The site on this Pseudomonadota acylphosphatase poses a mixed chemical problem. A binder has to cover a glycine-rich loop, a largely polar helix face and a proline-containing loop, then accommodate a tryptophan that lies near both a positive and a negative charge. The binder here is a nanobody (VHH). All structures and binding outcomes below are computed predictions, and none comes from an experiment.

Target sequence: MTGVYRFRVRGRVQGVGFRQATQRRASQLGLDGWVRNLADGSVEGLAAGAPAALERLRQWLQHGPPTAWVDALDWQADAEPVEAGAGYQVRR

Starting nanobody: QVQLQESGGGLVQPGGSLRLSCAASGFTKSIKGMSWVRQAPGEGREWVSSIDWIPGIPYYDDSVKGRFTIARDNVKNTLYLLMDSLKSDDTAVYYCTTKMRDPRTGRKYDVWGQGTQVTVSS

Predicted starting complex, target first:
Amino acid sequence: MTGVYRFRVRGRVQGVGFRQATQRRASQLGLDGWVRNLADGSVEGLAAGAPAALERLRQWLQHGPPTAWVDALDWQADAEPVEAGAGYQVRR
Amino acid sequence: QVQLQESGGGLVQPGGSLRLSCAASGFTKSIKGMSWVRQAPGEGREWVSSIDWIPGIPYYDDSVKGRFTIARDNVKNTLYLLMDSLKSDDTAVYYCTTKMRDPRTGRKYDVWGQGTQVTVSS
Repeated sequence: MTGVYRFRVRGRVQGVGFRQATQRRASQLGLDGWVRNLADGSVEGLAAGAPAALERLRQWLQHGPPTAWVDALDWQADAEPVEAGAGYQVRR
Repeated sequence: QVQLQESGGGLVQPGGSLRLSCAASGFTKSIKGMSWVRQAPGEGREWVSSIDWIPGIPYYDDSVKGRFTIARDNVKNTLYLLMDSLKSDDTAVYYCTTKMRDPRTGRKYDVWGQGTQVTVSS
């Protein structure tokens, strides 16, 4: 069973390797999707895969890499299609 | 408080190499990770690379991956950036930076070095 979630992370989360750390973690978990910086200083992404892997990513995003400070995480189910097996990408 | 000071910048020909250093002093045991950020004239700051202080997992922007290597020395509290295959687009002031939290007040703040200039030209 595959879920799809959209997330947004606020805090000191840009310029600290957050997107690349998210890509690493999501790839380790076998998730597909993408992550990008938004102009307001937040980080947004989409993750698709097994419910257990998605929950592990959600828990990790509460803190991010040690270079970051996460103040808030929004995590919502989404209907956007994600191609299984396409991998997890950093977008500009 | 943590203080950061960069060194190792200079003038180099395209294809050349440099090693940048960032010496950390003060309450260095609170450092959880560090980053290199660069700024070219007339441009915004651009993230280059970060490293988790422990266990030392490195991250790179795609534009420098395969050419730059970030490393740290936990004993000397020093961050390094080994830059190989330098291009004119790498010309910038390079800063090291880390995030800190004041243990008395909980205030979060960024610590930045003063920067070191890297110039790549023939």

Numbering is sequential along each chain and follows no antibody scheme. In the starting model, the nanobody's framework W47 lies against target G15, V16, G17 and Q20, while I57 and Y59 of CDR2 cover the helix. CDR3 reaches the strands carrying target R12, W69 and D71. Each mutant is built on, and compared with, the baseline, which is the best design up to that point.

## Mutant 1: K32D

The CDR1 change K32D is predicted to weaken binding and is not kept. Both side chains rest against target P66, so no contact obviously disappears. Lysine's long methylene chain may suit the nonpolar proline ring better than a short carboxylate does, or the charge reversal may matter.

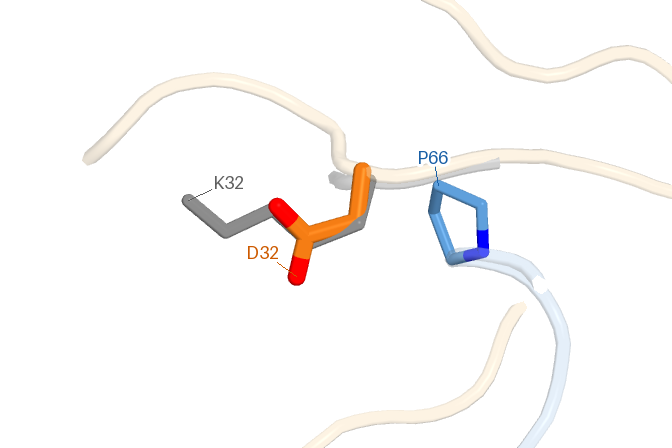
K32D beside target P66, with the old side chain in gray, the new one in orange and the target in blue. Throughout, dashed lines are the polar contacts of just the one model drawn; the description keeps to bonds found in a majority of the models.

## Mutant 2: D110G

With D110G in CDR3, predicted affinity falls, and the baseline stands. The aspartate forms a salt bridge with target R12, whereas glycine hardly reaches that arginine. Binder K32 also loses contact with target P66. The missing charge pair is the likeliest cause, although glycine could also loosen the loop.

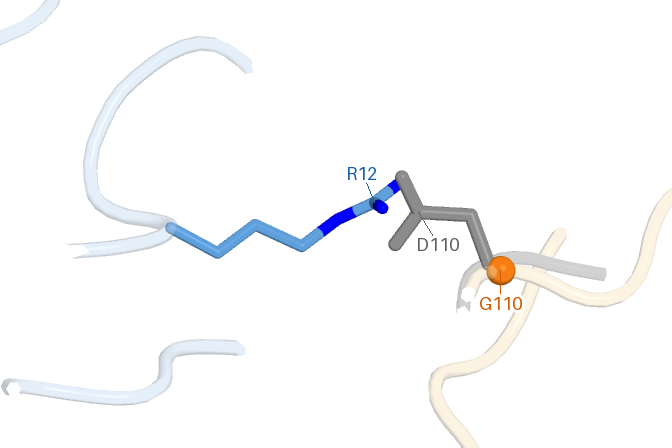
D110G with target R12.

## Mutant 3: G33Y

G33Y in CDR1 sends computed binding sharply down, so glycine stays. G33 just grazes target P66 and T67, and with tyrosine the model cannot place the nanobody reliably. A plausible reading is that the target loop passes too close to leave room for an aromatic ring.

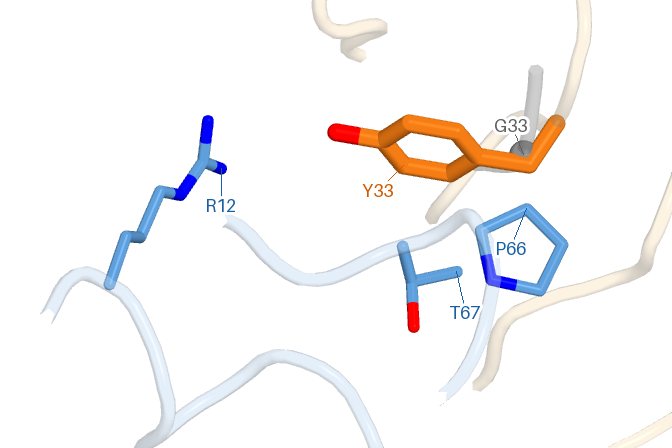
G33Y with target R12, P66 and T67.

## Mutant 4: R101T, D102R, K108R, Y109L

The CDR3 changes R101T, D102R, K108R and Y109L together raise predicted affinity, and all four enter the baseline. R108 keeps the lysine's contact with target W69 and its salt bridge with target D71. T101 makes much less contact with W69 than R101 does, L109 now brushes that ring, and position 102 stays clear of the target.

Arginine's flat guanidinium group can lie against an indole while pairing with a carboxylate, which could favor R108. This mutant alone cannot assign the gain to any one change.

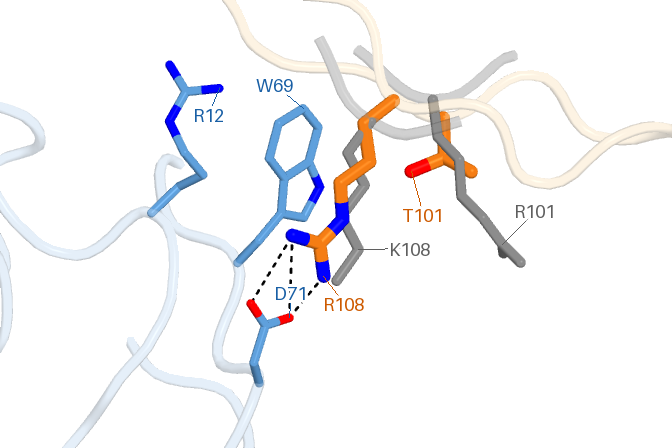
K108R and R101T with target R12, W69 and D71.

## Mutant 5: M34Q, I57L, R108E, L109W

Combining M34Q in CDR1, I57L in CDR2, and R108E and L109W in CDR3 makes the nanobody far less likely to bind, by the model. None is kept, and the mutant's placement is too uncertain to read contacts from.

In the baseline, I57 lies against target R24, while M34 and L109 only skim target T67 and W69, respectively. R108E would turn the salt bridge with target D71 into a meeting of negative charges. That makes it a natural suspect, but the other changes may contribute.

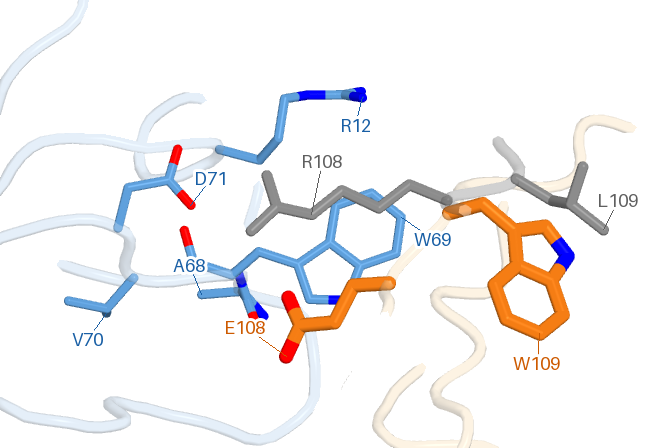
R108E and L109W laid onto the baseline pose, with target R12, A68, W69, V70 and D71.

## Mutant 6: I57V, Y59M, R108S, D110N

Predicted affinity falls steeply with I57V and Y59M in CDR2 plus R108S and D110N in CDR3, and the baseline holds. No dependable binding mode emerges. The original CDR2 pair covers target Q20, A21 and R24, and the CDR3 pair forms the salt bridges to target D71 and R12. Trimming the helix contacts while removing both charges probably undermines both ends of the interface, though the individual costs cannot be separated.

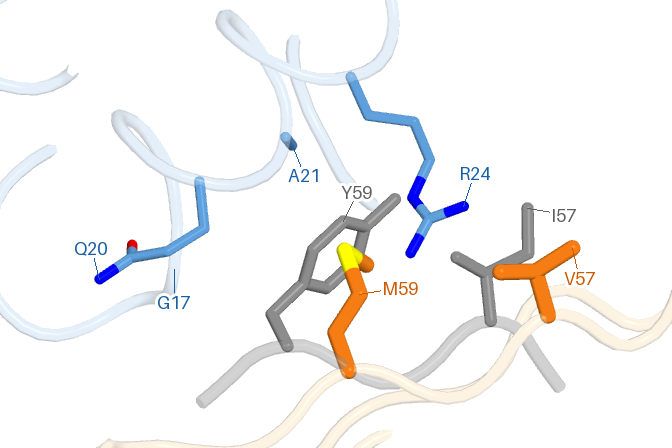
Y59M and I57V with target G17, Q20, A21 and R24.

## Mutant 7: R108K

Reverting one CDR3 residue through R108K is expected to give a weaker binder, so arginine remains. Lysine still meets target W69 and pairs with target D71, and the contacts alone do not explain the difference. This mutant does isolate position 108, suggesting that K108R contributes to the gain in mutant 4. Arginine's broader, planar head may serve the ring and the carboxylate together more effectively.

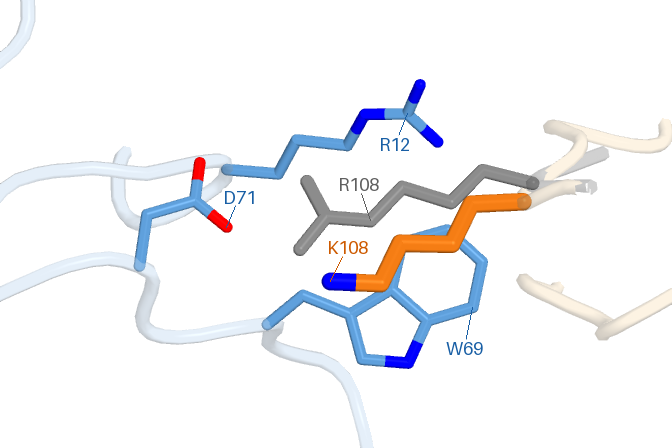
R108K with target R12, W69 and D71.

## Mutant 8: G33E, D52E, Y59L, R108Q

G33E, D52E, Y59L and R108Q, spread over all three CDRs, are predicted to weaken binding greatly and are discarded. The model settles on no trustworthy complex. In the baseline, G33 sits beside target P66 and T67, D52 leans on P66, Y59 covers the helix, and R108 engages target W69 and D71. Crowding at the proline loop, loss of the aromatic ring and loss of the positive charge are all possible causes.

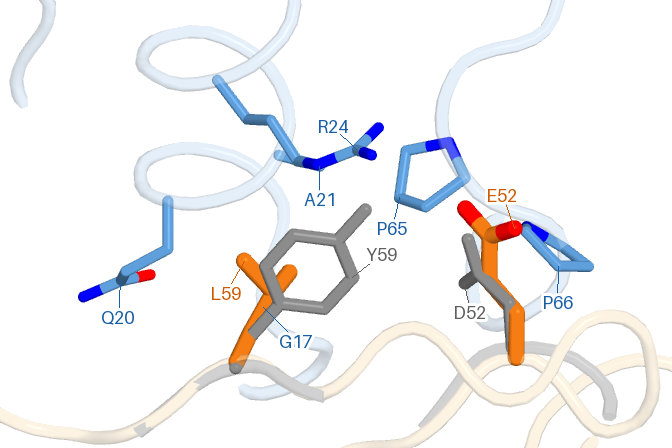
Y59L and D52E laid onto the baseline pose, with target G17, Q20, A21, R24, P65 and P66.

## Mutant 9: K32H, K99R, R108K, D110E

Computed binding goes down with K32H in CDR1 and K99R, R108K and D110E in CDR3, leaving the baseline in place. R99 keeps the lysine's contacts with target R12 and W69, gives up V16, and adds hydrogen bonds to the target backbone at R12 and T67. K108 retains the arginine's partners.

However, H32 makes only faint contact with target P66, and E110 loses the salt bridge to target R12 despite keeping its charge, so side-chain length may matter there. Because R108K is unfavorable alone, the effects of the other changes remain unresolved.

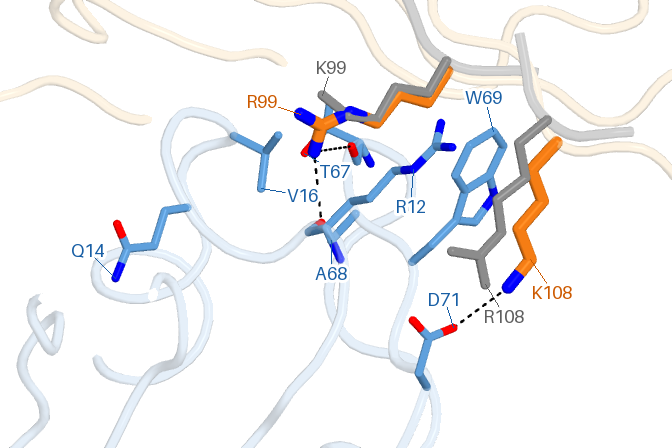
K99R and R108K with target R12, Q14, V16, T67, A68, W69 and D71.

## Mutant 10: K29S

K29S in CDR1 leaves predicted affinity about the same, and the baseline keeps its lysine. Neither residue makes lasting contact with the target, which fits a position where charge and length matter little to binding.

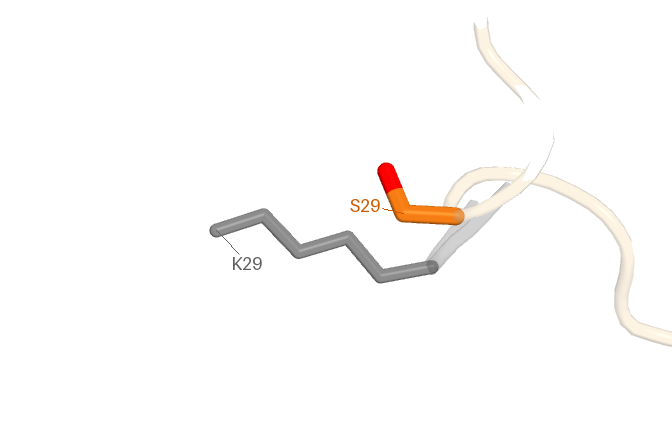
K29S, with no target residue close enough to be drawn.

## Mutant 11: S50N

The CDR2 change S50N makes the nanobody less likely to bind, by the model, and is dropped. Asparagine preserves serine's hydrogen bond to the backbone of target V16, and also touches and hydrogen-bonds to target T67. Meanwhile, binder K99 gains a hydrogen bond to the backbone of target P66 but loses contact with target R12. The added bonds may not repay that rearrangement or the cost of stripping water from a larger polar group.

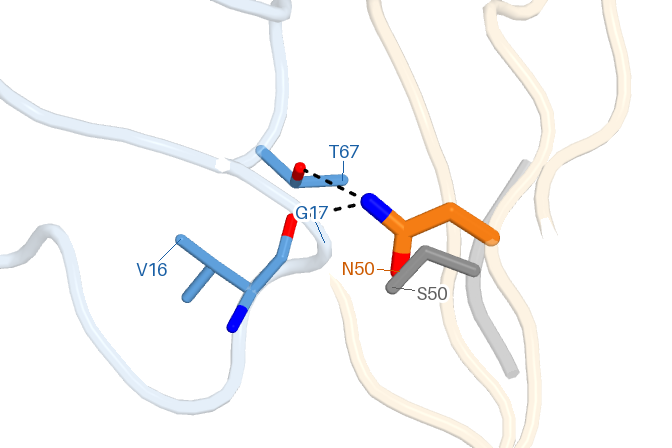
S50N with target V16, G17 and T67.

## Mutant 12: P55V

P55V in CDR2 is predicted to strengthen binding and joins the baseline. Neither proline nor valine contacts the target consistently, so the contacts offer no explanation. Releasing proline's backbone constraint might help the loop position its neighbors D52 and I57.

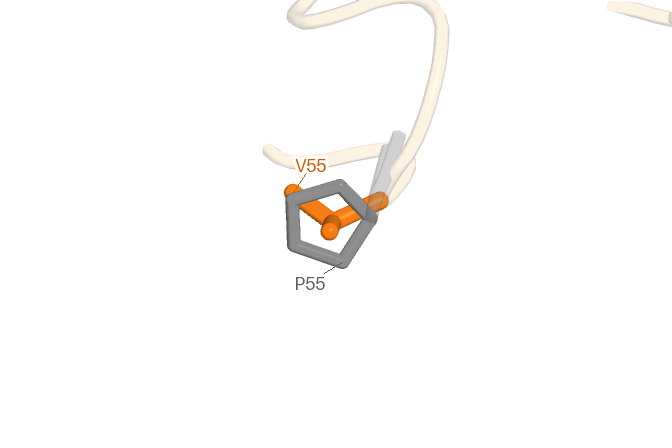
P55V, with no target residue near enough to be drawn.

## Mutant 13: G33Y

G33Y, now on the baseline carrying V55 and the revised CDR3, causes a large fall in predicted affinity and is rejected. Glycine's light touch on target P66 and T67 again gives way to a complex the model cannot resolve. The same result in two backgrounds supports the idea that this CDR1 position lacks space for a large side chain.

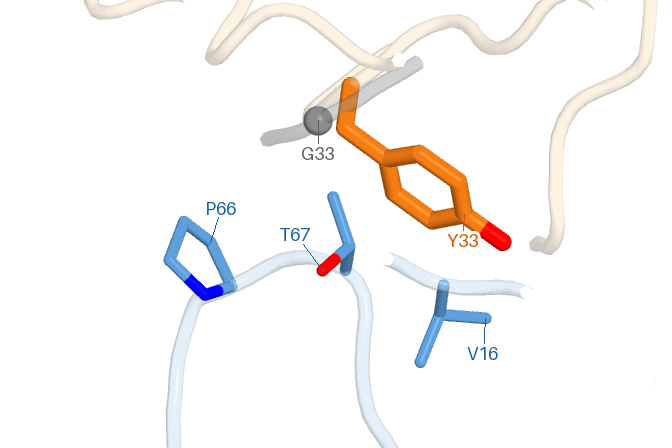
G33Y with target V16, P66 and T67.

## Mutant 14: K99A

The CDR3 mutant K99A is expected to be a weaker binder, and lysine is retained. Alanine still touches target R12 and W69, so the partners do not change. A methyl group presumably fills less of the space between them, and it cannot offer hydrogen bonds to the nearby target backbone.

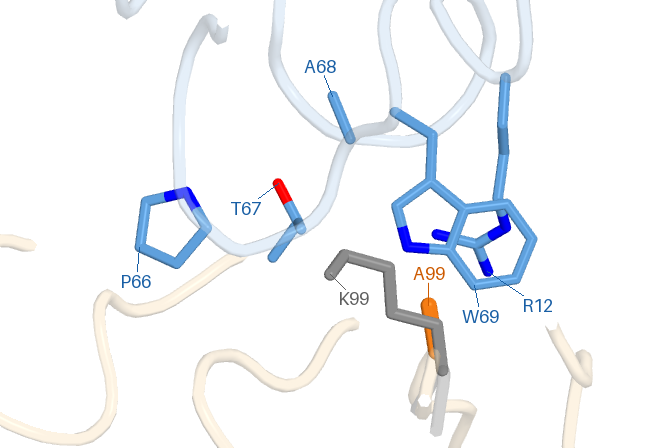
K99A with target R12, P66, T67, A68 and W69.

## Mutant 15: R108K

Repeating R108K with V55 present lowers computed binding, and the baseline is unchanged. As in mutant 7, both residues lie against target W69 and form the salt bridge with target D71. The recurring preference for arginine suggests that the shape of the charged group counts as well as its sign.

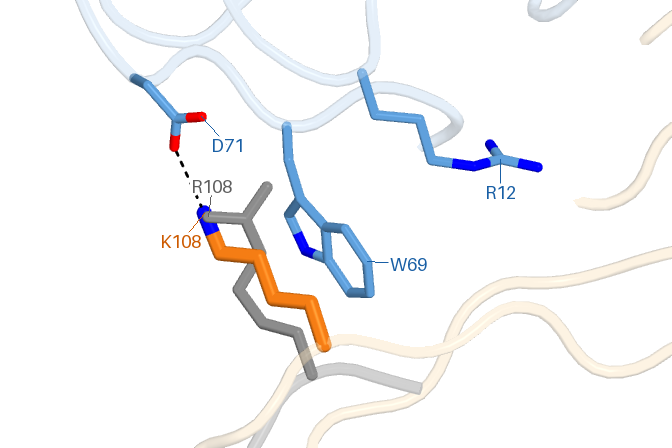
R108K beside target R12, W69 and D71.

## Mutant 16: Y59M

Predicted affinity falls when Y59M is made alone in CDR2, so tyrosine stays. Its ring spans Q20, A21 and R24 on the target helix, while methionine reaches only A21. A broad, rigid ring seems better able than a narrow, flexible chain to cover the alanine and the aliphatic stems of its polar neighbors.

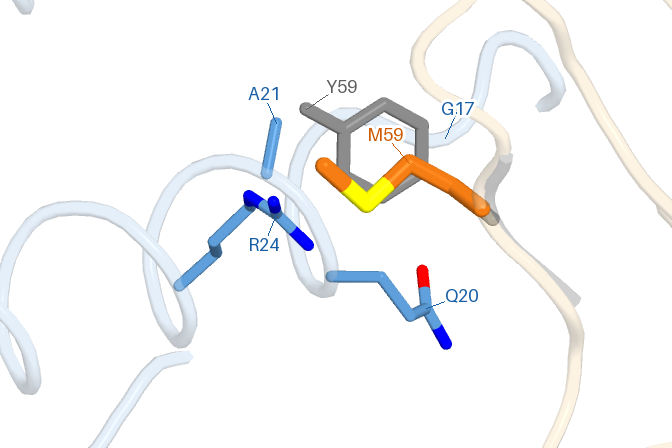
Y59M with target G17, Q20, A21 and R24.

## Mutant 17: R108M

R108M in CDR3 is expected to give a much weaker binder and is not carried forward. Methionine keeps contact with target W69 and adds target R12, but the salt bridge to target D71 is gone. Lysine preserves that bridge and costs less, which points to the charge pair as a major contribution that nonpolar contact does not replace.

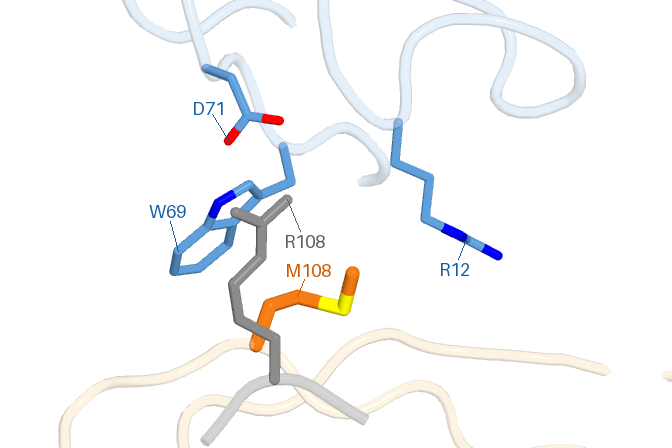
R108M with target R12, W69 and D71.

## Mutant 18: T97W

With T97W at the base of CDR3, computed binding goes up, and this mutant becomes the baseline. Threonine has no stable contact with the target, whereas tryptophan reaches target T67. Binder K99 gains a hydrogen bond to the backbone of target A68, and binder S50 loses its bond to target V16. The indole probably fills spare room beside the T67 loop, with a benefit that outweighs the lost bond.

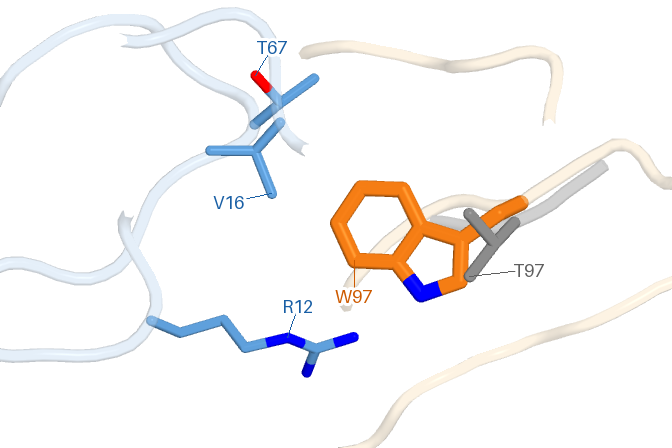
T97W with target R12, V16 and T67.

## The final design

Mutant 18 is the best design overall and is predicted to bind far more strongly than the start, with a confidently modelled interface. It carries P55V, T97W, R101T, D102R, K108R and Y109L.

Final nanobody: QVQLQESGGGLVQPGGSLRLSCAASGFTKSIKGMSWVRQAPGEGREWVSSIDWIVGIPYYDDSVKGRFTIARDNVKNTLYLLMDSLKSDDTAVYYCWTKMTRPRTGRRLDVWGQGTQVTVSS

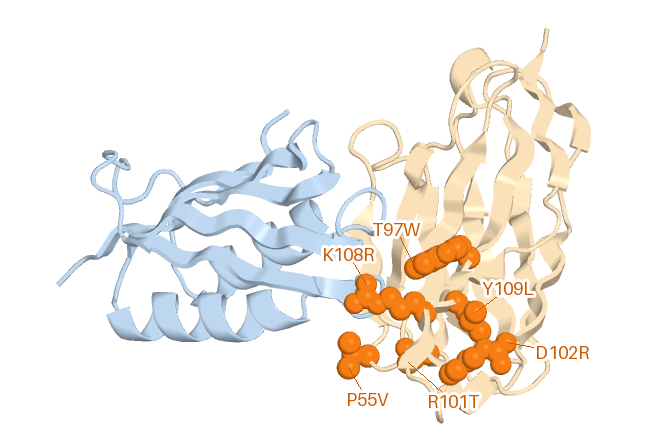
The whole final complex, with the target in pale blue, the binder in pale orange and the side chains that differ from the start as orange spheres.

## What this target wants

On the target's strands, the predictions favor matched charges. Binder position 108 does best as arginine, lying against target W69 and pairing with D71, and position 110 as aspartate, pairing with target R12. Lysine is preferred to alanine at binder 99, where in the final model it hydrogen-bonds to the target backbone at P66 and A68.

Elsewhere, they favor broad aromatic side chains where space allows: binder Y59 across the helix and W97 against target T67. Binder W47 covers the glycine-rich loop, D52 meets target P66 and I57 meets target R24, though none of these three is tested alone. The binder also fares better with lysine than aspartate at 32, serine than asparagine at 50, and valine than proline at 55.

The predictions argue most strongly against bulk at binder G33 and against losing the positive charge at 108. They also caution against judging a change by added contacts alone, since S50N and R108M each gain a partner while predicted affinity falls.